The target was the ribonuclease VapC: MKYLVDTNVWLELLLDRERAESVRAFLDHHAGHDLALTEFSLYPIGLILTRLDKGVLFAEFIHDVFLNAGVRRLVLDAEHLSRIPAVMSQFHLDFDDAYQYVAAEAHDLVLVSFDADFDRTERGRSTPEQVVKRPSEEA

The starting binder was a nanobody, numbered sequentially along its chain: QLQLVESGGGLVQAGGSLRLSCTASGSYHVVGWFRQGPGKEREFVAVINVDEGINQYVDSVKGRFTISRDNAKNTLYLQMNSLKSEDTAVYYCAAGLRSQNSPMAYWGKGTRVTVSS

Computed backbone of the complex, before any changes:
């Protein structure tokens, strides 16, 4: 596992938004077992897609991500969950962002996200385009 | 390697102003200021995302602090106005390199700001 892919990145692809092609390029560039998704992200993805009458798309997404690509599903244990309030205070993040930050920290993952709020943090984030553009090495 | 050198800290009365500077020896995609008050964890203050041109501030400093950059000098500034005693901290400059997929990897040594009432 190398990358934790944030909720907004998956939704950009699933809803065919402006940056969907950059997300697709990122996903095609990396092996599925190097990618992770939190259980926490599945909830808003499922809620949004089913509210839009796209339940079939959600089922296809689950099949493609977990069964075909082998993307790793992450769940925070109680110890890590209890750290969320401190992360919220330290970096001025909401609960949702702090959950993802703690997950990335716990597994030493690069957070892939369009949310600029993660630029407030010591771990930061990369966009899908930035990860594709950096194919080889640290300077 | 990226080196960051802060300056401009000192003792100032509440309501006063200070300007912090941070000179970098290389390029980065994100750069900002963090601070650590007595007995507290290091916290976010202000950041510039160079790639997107976005500046962000912790709510407690909005309207009082301004982050800016001089690209020609590769220097980051934090203009601190209307200073309060709760702004007392060691202020650190931090940056993330464009060539890394890593978090903020480079930190200055810090500059102390003391706001007296």
């Amino acid at each position: 596992m190398k990358y934790l892919v944030d909720t907004n990145v998956w939704l950009e692809l699933l809803l065919d938004r402006e940056r969907a092609e950059s997300v697709r390029a990122f996903l095609d560039h990396h092996a599925g077992h190097d990618l992770a998704l939190t259980e926490f992200s599945l909830y808003p993805i499922g809620l949004i897609l089913t509210r839009l009458d796209k339940g079939v798309l959600f089922a296809e997404f689950i099949h493609d991500v977990f069964l075909n690509a082998g993307v790793r599903r992450l769940v925070l244990d109680a110890e890590h969950l209890s750290r969320i309030p401190a992360v919220m205070s330290q970096f001025h993040l909401d609960f949702d962002d702090a959950y993802q930050y703690v997950a990335a920290e716990a597994h030493d993952l690069v957070l892939v996200s369009f949310d600029a709020d993660f630029d407030r943090t010591e771990r930061g984030r990369s966009t899908p385009e930035q990860v594709v553009k950096r194919p080889s090495e640290e300077a | 390697q990226l080196q960051l050198v802060e300056s401009g800290g000192g003792l100032v009365q509440a309501g006063g102003s200070l300007r912090l500077s941070c000179t970098a020896s290389g390029s980065y995609h994100v750069v900002g200021w963090f601070r650590q008050g007595p007995g507290k964890e290091r916290e976010f203050v202000a950041v510039i995302n160079v790639d997107e041109g976005i500046n962000q501030y912790v709510d407690s400093v909005k309207g009082r602090f301004t982050i800016s950059r001089d690209n020609a000098k590769n220097t980051l500034y934090l203009q601190m106005n209307s200073l309060k005693s709760e702004d007392t901290a060691v202020y650190y400059c931090a940056a993330g390199l464009r060539s890394q997929n890593s978090p903020m990897a480079y930190w200055g040594k810090g500059t102390r700001v003391t706001v007296s009432s």

Every structure and outcome here came from computational prediction, and nothing was measured at the bench.

The first mutant changed the binder's Val30 to Tyr and Glu52 to Met, and it ranked worse than the start, which remained the template, the best design so far. Val30 had rested against the target's Asp119, while Glu52, though close to that same negative charge, had formed a salt bridge with target Arg125. The mutant could not be placed with confidence, and either the bulky ring or the lost charge might have been responsible.

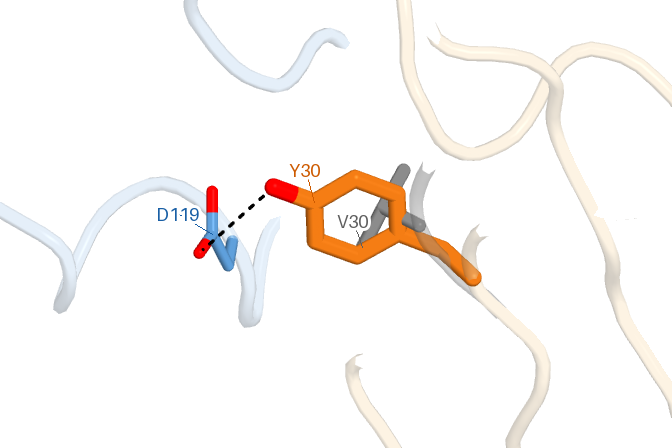
Val30 to Tyr is shown near target Asp119, with the old side chain gray, the new one orange and the target's residues blue. Throughout, dashed lines are the polar contacts of just the one model drawn; only those that persist from model to model count as bonds in the text.

Changing Asn49 to Glu and Gln56 to Met was computed to be unfavorable. Asn49 had hydrogen-bonded to target Asp119, and Gln56 to the target's Arg120 and the backbone of its Ala116. No reliable pose emerged, but glutamate would plausibly repel the aspartate, and methionine lacks the amide that made glutamine's bonds.

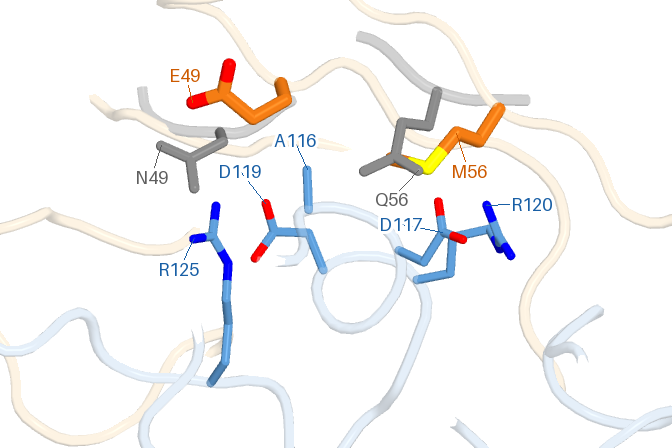
Asn49 to Glu and Gln56 to Met appear with target Ala116, Asp119 and Arg120.

Pro103 to Ser was superior by the score and became the template. Like the proline, the serine lay against Arg123 in a target loop, but the pose shifted, and the binder's Ser102 gained a hydrogen bond to the backbone of target Arg125. Removing the rigid ring may have let the binder's loop settle against the target's.

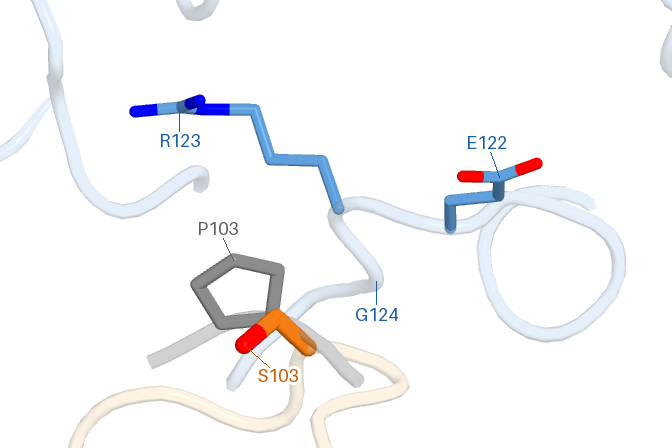
Pro103 to Ser is drawn beside target Glu122, Arg123 and Gly124.

The next mutant, Ser27 to Phe with Ser102 to Arg, ranked worse than this template. Position 27 made no lasting contact in either form. Arg102 lay against target Arg125, Ser126 and Gln130 but gave up the serine's hydrogen bond, which may have been a poor exchange.

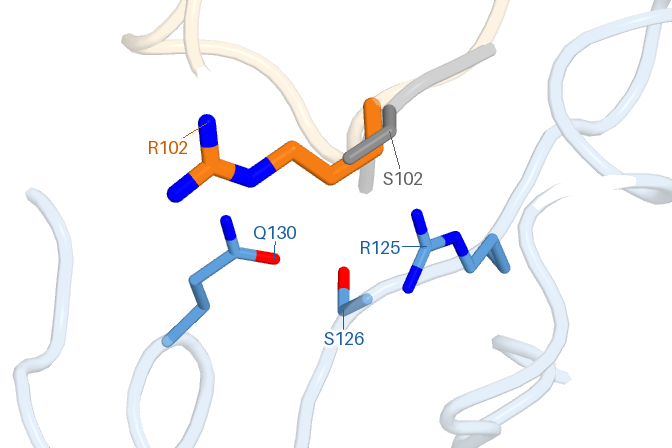
Ser102 to Arg appears with target Arg125, Ser126 and Gln130.

Gln56 to Tyr together with Asn101 to Asp was computed to be strongly unfavorable. Asn101 had only grazed target Val110, Arg123 and Ser126, whereas Gln56 had bonded to Ala116 and Arg120 in a target helix. That made position 56 the likelier cause, although no dependable pose was available to inspect.

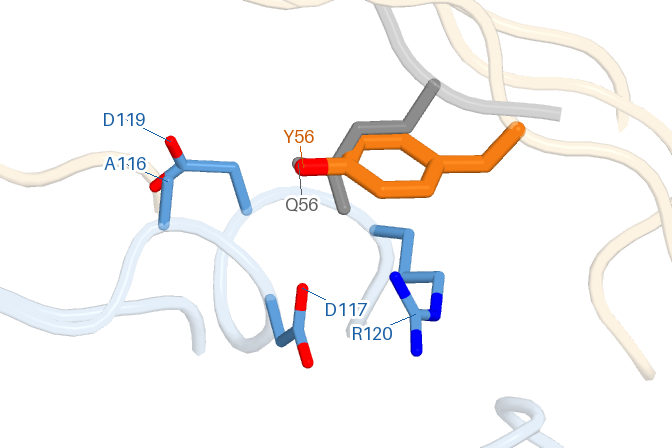
Gln56 to Tyr, from the paired mutant, is shown near target Ala116 and Arg120.

Gln56 to Tyr on its own ranked far worse than the template, again without a trustworthy pose. This substitution was therefore enough to do the damage. A large, rigid ring presumably could not reproduce the bonds of a slender amide, which both donates and accepts hydrogen bonds.

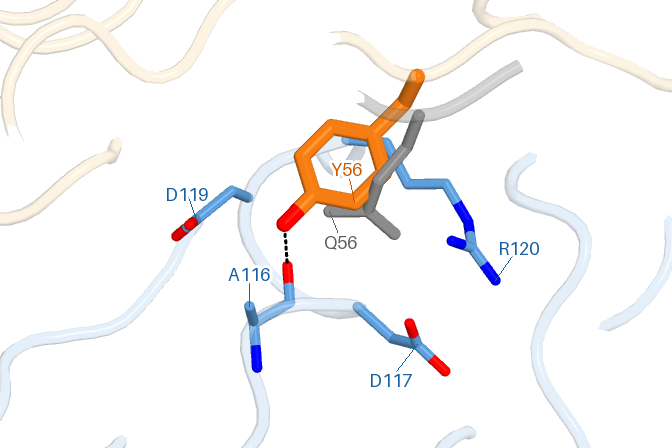
Gln56 to Tyr alone is drawn with target Ala116, Asp117, Asp119 and Arg120.

Arg98 to Lys was about neutral by the score, and the template stayed. The arginine had only brushed target Pro135, and the lysine found no steady partner. With the charge kept and so little contact at stake, there was probably little to gain or lose.

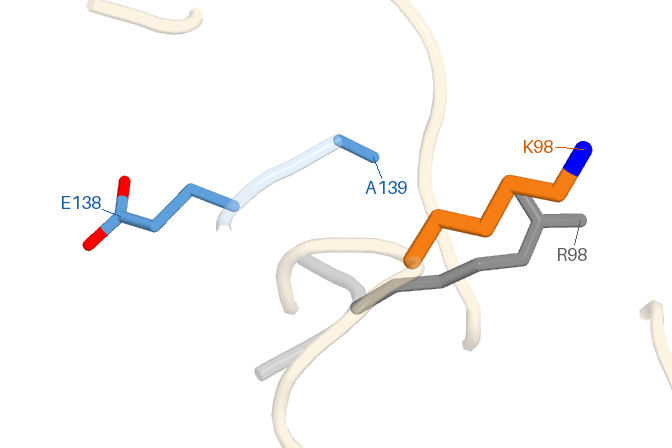
Arg98 to Lys appears with target Glu138 and Ala139.

With Val47 changed to His, the mutant was far inferior by the score. The valine had packed against target Asp119, and the histidine version could not be positioned reliably. The larger, polar ring may not have fitted that space.

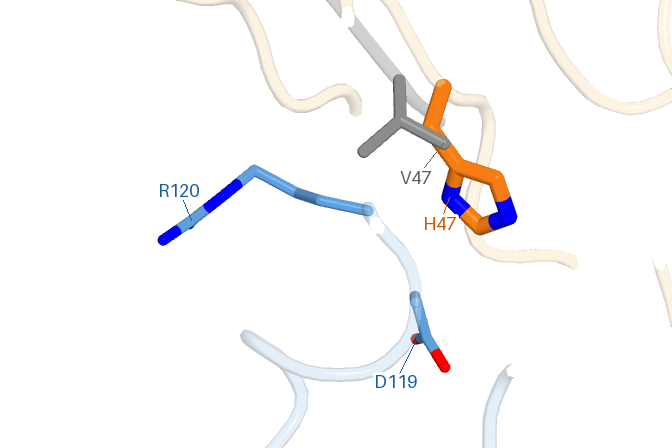
Val47 to His is shown beside target Asp119 and Arg120.

His29 to Asn with Ser102 to Gly ranked far better, and both were carried into the template. Position 29 had no steady contact before or after. Gly102 lost the bond to target Arg125 and only skimmed that loop, and the binder's Val30 left target Asp119, but Ser103 gained a hydrogen bond to the backbone of target Glu122. Glycine's flexibility may have allowed a better fit, though neither substitution was tested alone.

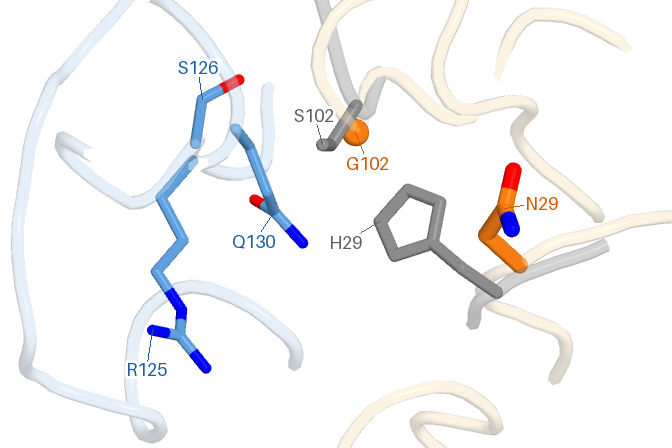
Ser102 to Gly and His29 to Asn are drawn with target Arg125, Ser126 and Gln130.

Replacing Asn101 with Val and Gly102 with Glu was computed to be highly unfavorable. In the template, Asn101 now rested on target Val110, and Gly102 lay lightly along target Arg123 to Arg125. The mutant's pose was uncertain, but a branched side chain next to the loss of glycine could have constrained the binder's loop.

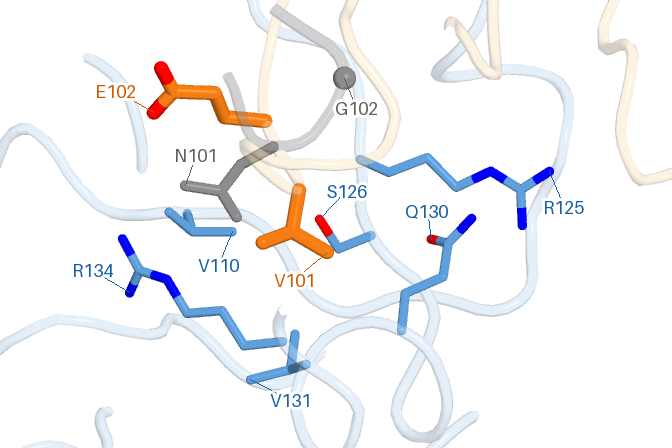
Asn101 to Val and Gly102 to Glu appear among target Val110, Arg125, Ser126 and Arg134.

A mutant combining Gln56 to Asp and Ser103 to Trp ranked far worse. Asp56 formed a salt bridge with target Arg120, but lost the bond to Ala116 and sat near the like charge of target Asp117. Trp103 spread over target Asp119 and Arg123 to Arg125, bonding to the backbones of Glu122 and Arg125. Meanwhile, the binder's Glu52 lost its salt bridge and Asn101 left target Val110. The new contacts apparently did not repay what was disturbed.

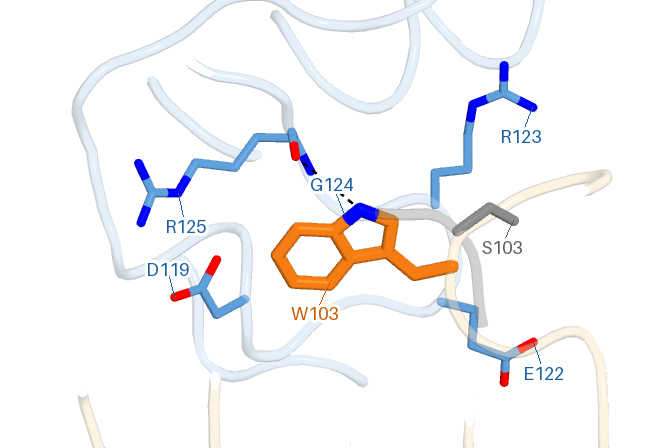
Ser103 to Trp is shown against target Asp119 and Glu122 to Arg125.

At the same positions, Gln56 to Ser and Ser103 to Arg proved inferior by the score. The short Ser56 scarcely reached target Arg120 and made neither of glutamine's bonds. Arg103 traded the bond to target Glu122 for a salt bridge with target Asp108, while lying against the target's positive Arg123. Either the lost bonds or that repulsion could have outweighed the new bridge.

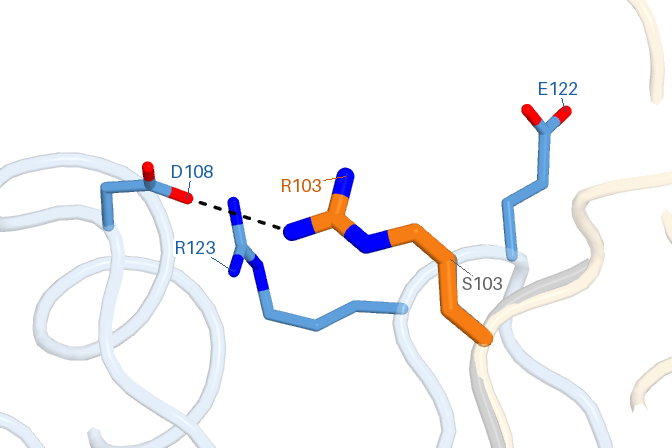
Ser103 to Arg is drawn with target Asp108, Glu122 and Arg123.

Asn49 to Phe was computed to be very unfavorable, and gave no credible pose. The asparagine had both touched and hydrogen-bonded to target Asp119. A phenyl ring cannot make that bond and would probably crowd the carboxylate, so this site seemed to suit a small, neutral donor.

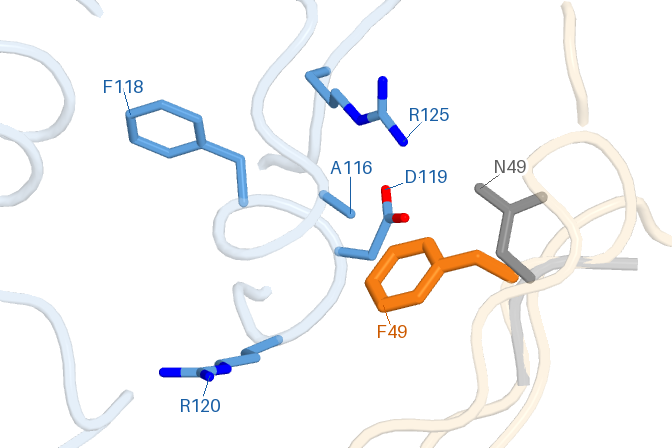
Asn49 to Phe is laid onto the template's pose near target Phe118, Asp119 and Arg120.

Glu52 to Asn plus Gln56 to His was far inferior by the score. The first substitution removed the charge that had paired with target Arg125, and the second replaced the amide that had bonded to target Ala116 and Arg120. The pose was unreliable and the two effects could not be separated, but every mutant that replaced Gln56 had fallen behind.

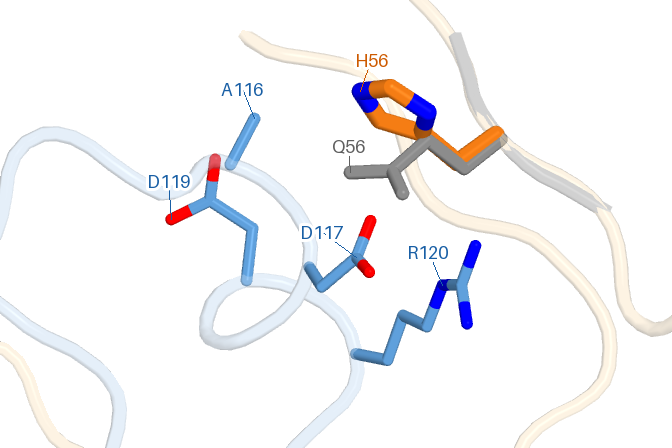
Gln56 to His is overlaid on the template's pose beside target Ala116 and Arg120.

Changing Glu52 to Thr and Ile54 to Pro gave a mutant that ranked worse. Thr52 made only glancing contact with target Asp119 and Arg125, and Pro54 lost the isoleucine's faint touch on target Ala116. The salt bridge may have been worth more than relief from the nearby aspartate, or proline may have strained the backbone.

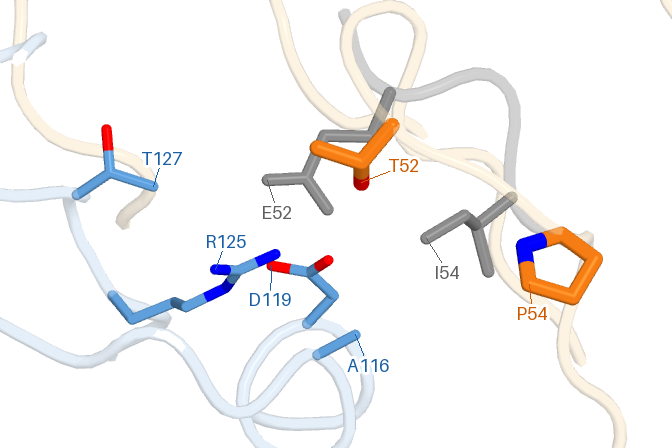
Glu52 to Thr and Ile54 to Pro appear with target Ala116, Asp119 and Arg125.

Val31 to Ile with Leu97 to Asp was computed to be favorable, and this mutant became the template. Neither position held a steady contact with the target before or after, so the contacts did not explain the gain.

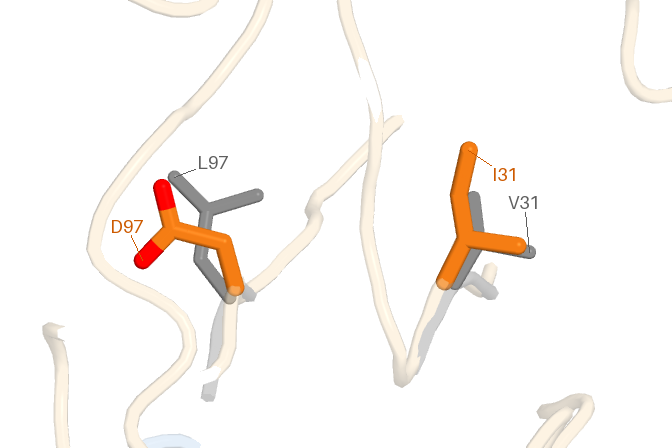
Val31 to Ile and Leu97 to Asp are shown with no target residue close enough to draw.

Val47 to Ser with Asp51 to Gln ranked far worse. Gln51 kept a hydrogen bond to target Gln130, while Ser47 hardly reached target Asp119, which the binder's Val30 now touched again. Lost packing at position 47 seemed the likelier cause, although position 51 had also lost its charge.

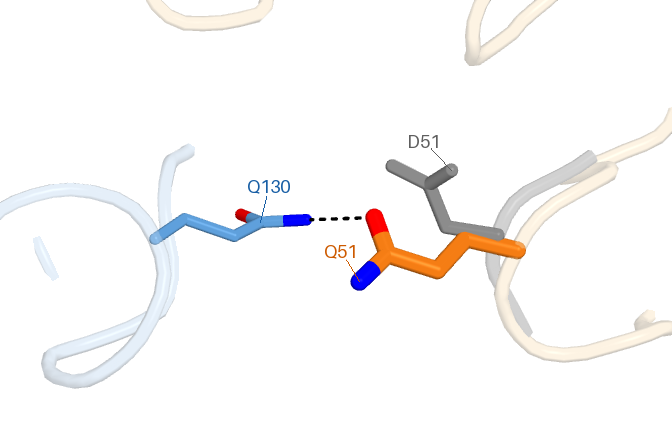
Asp51 to Gln is drawn beside target Gln130.

The best design overall carried His29 to Asn, Val31 to Ile, Leu97 to Asp, Ser102 to Gly and Pro103 to Ser. It ranked far better than the start, and its interface was predicted with confidence.

Its sequence was: QLQLVESGGGLVQAGGSLRLSCTASGSYNVIGWFRQGPGKEREFVAVINVDEGINQYVDSVKGRFTISRDNAKNTLYLQMNSLKSEDTAVYYCAAGDRSQNGSMAYWGKGTRVTVSS

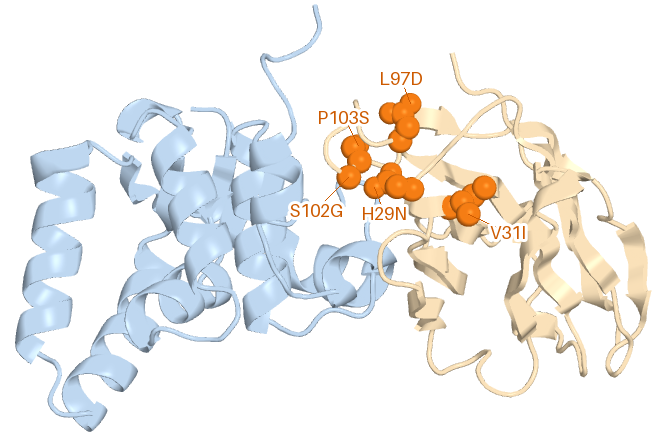
The whole final complex shows the target in pale blue and the binder in pale orange, with the side chains that differ from the start as orange spheres.

Against the target's helix from Ala116 to Arg120, the predictions favored a compact hydrophobic side chain at binder position 47 and neutral amides at 49 and 56. Nearby, the best design kept an acid at 52 for target Arg125 and a hydrogen-bonding group at 51 for target Gln130.

Along the target's loop from Glu122 to Ser126, they favored a small, adaptable stretch of Asn101, Gly102 and Ser103, with Ser103 and Met104 bonding to the target's backbone and Asn101 reaching target Val110, Ser126 and Arg134. The rest of the interface was never varied. There, the binder's hydrophobic Phe34, Phe44, Val58 and Trp107, together with Arg42 and Glu43, covered target Gln90 to His92, Arg120 and Glu122.

The clearest things to avoid were bulky rings at 47, 49 and 56, each of which was computed to be strongly unfavorable alone. With less certainty, because the substitutions came in pairs, the predictions also argued against shortening 47 or 56, removing the charge at 52, and placing large or charged side chains at 102 and 103, even when these added contacts.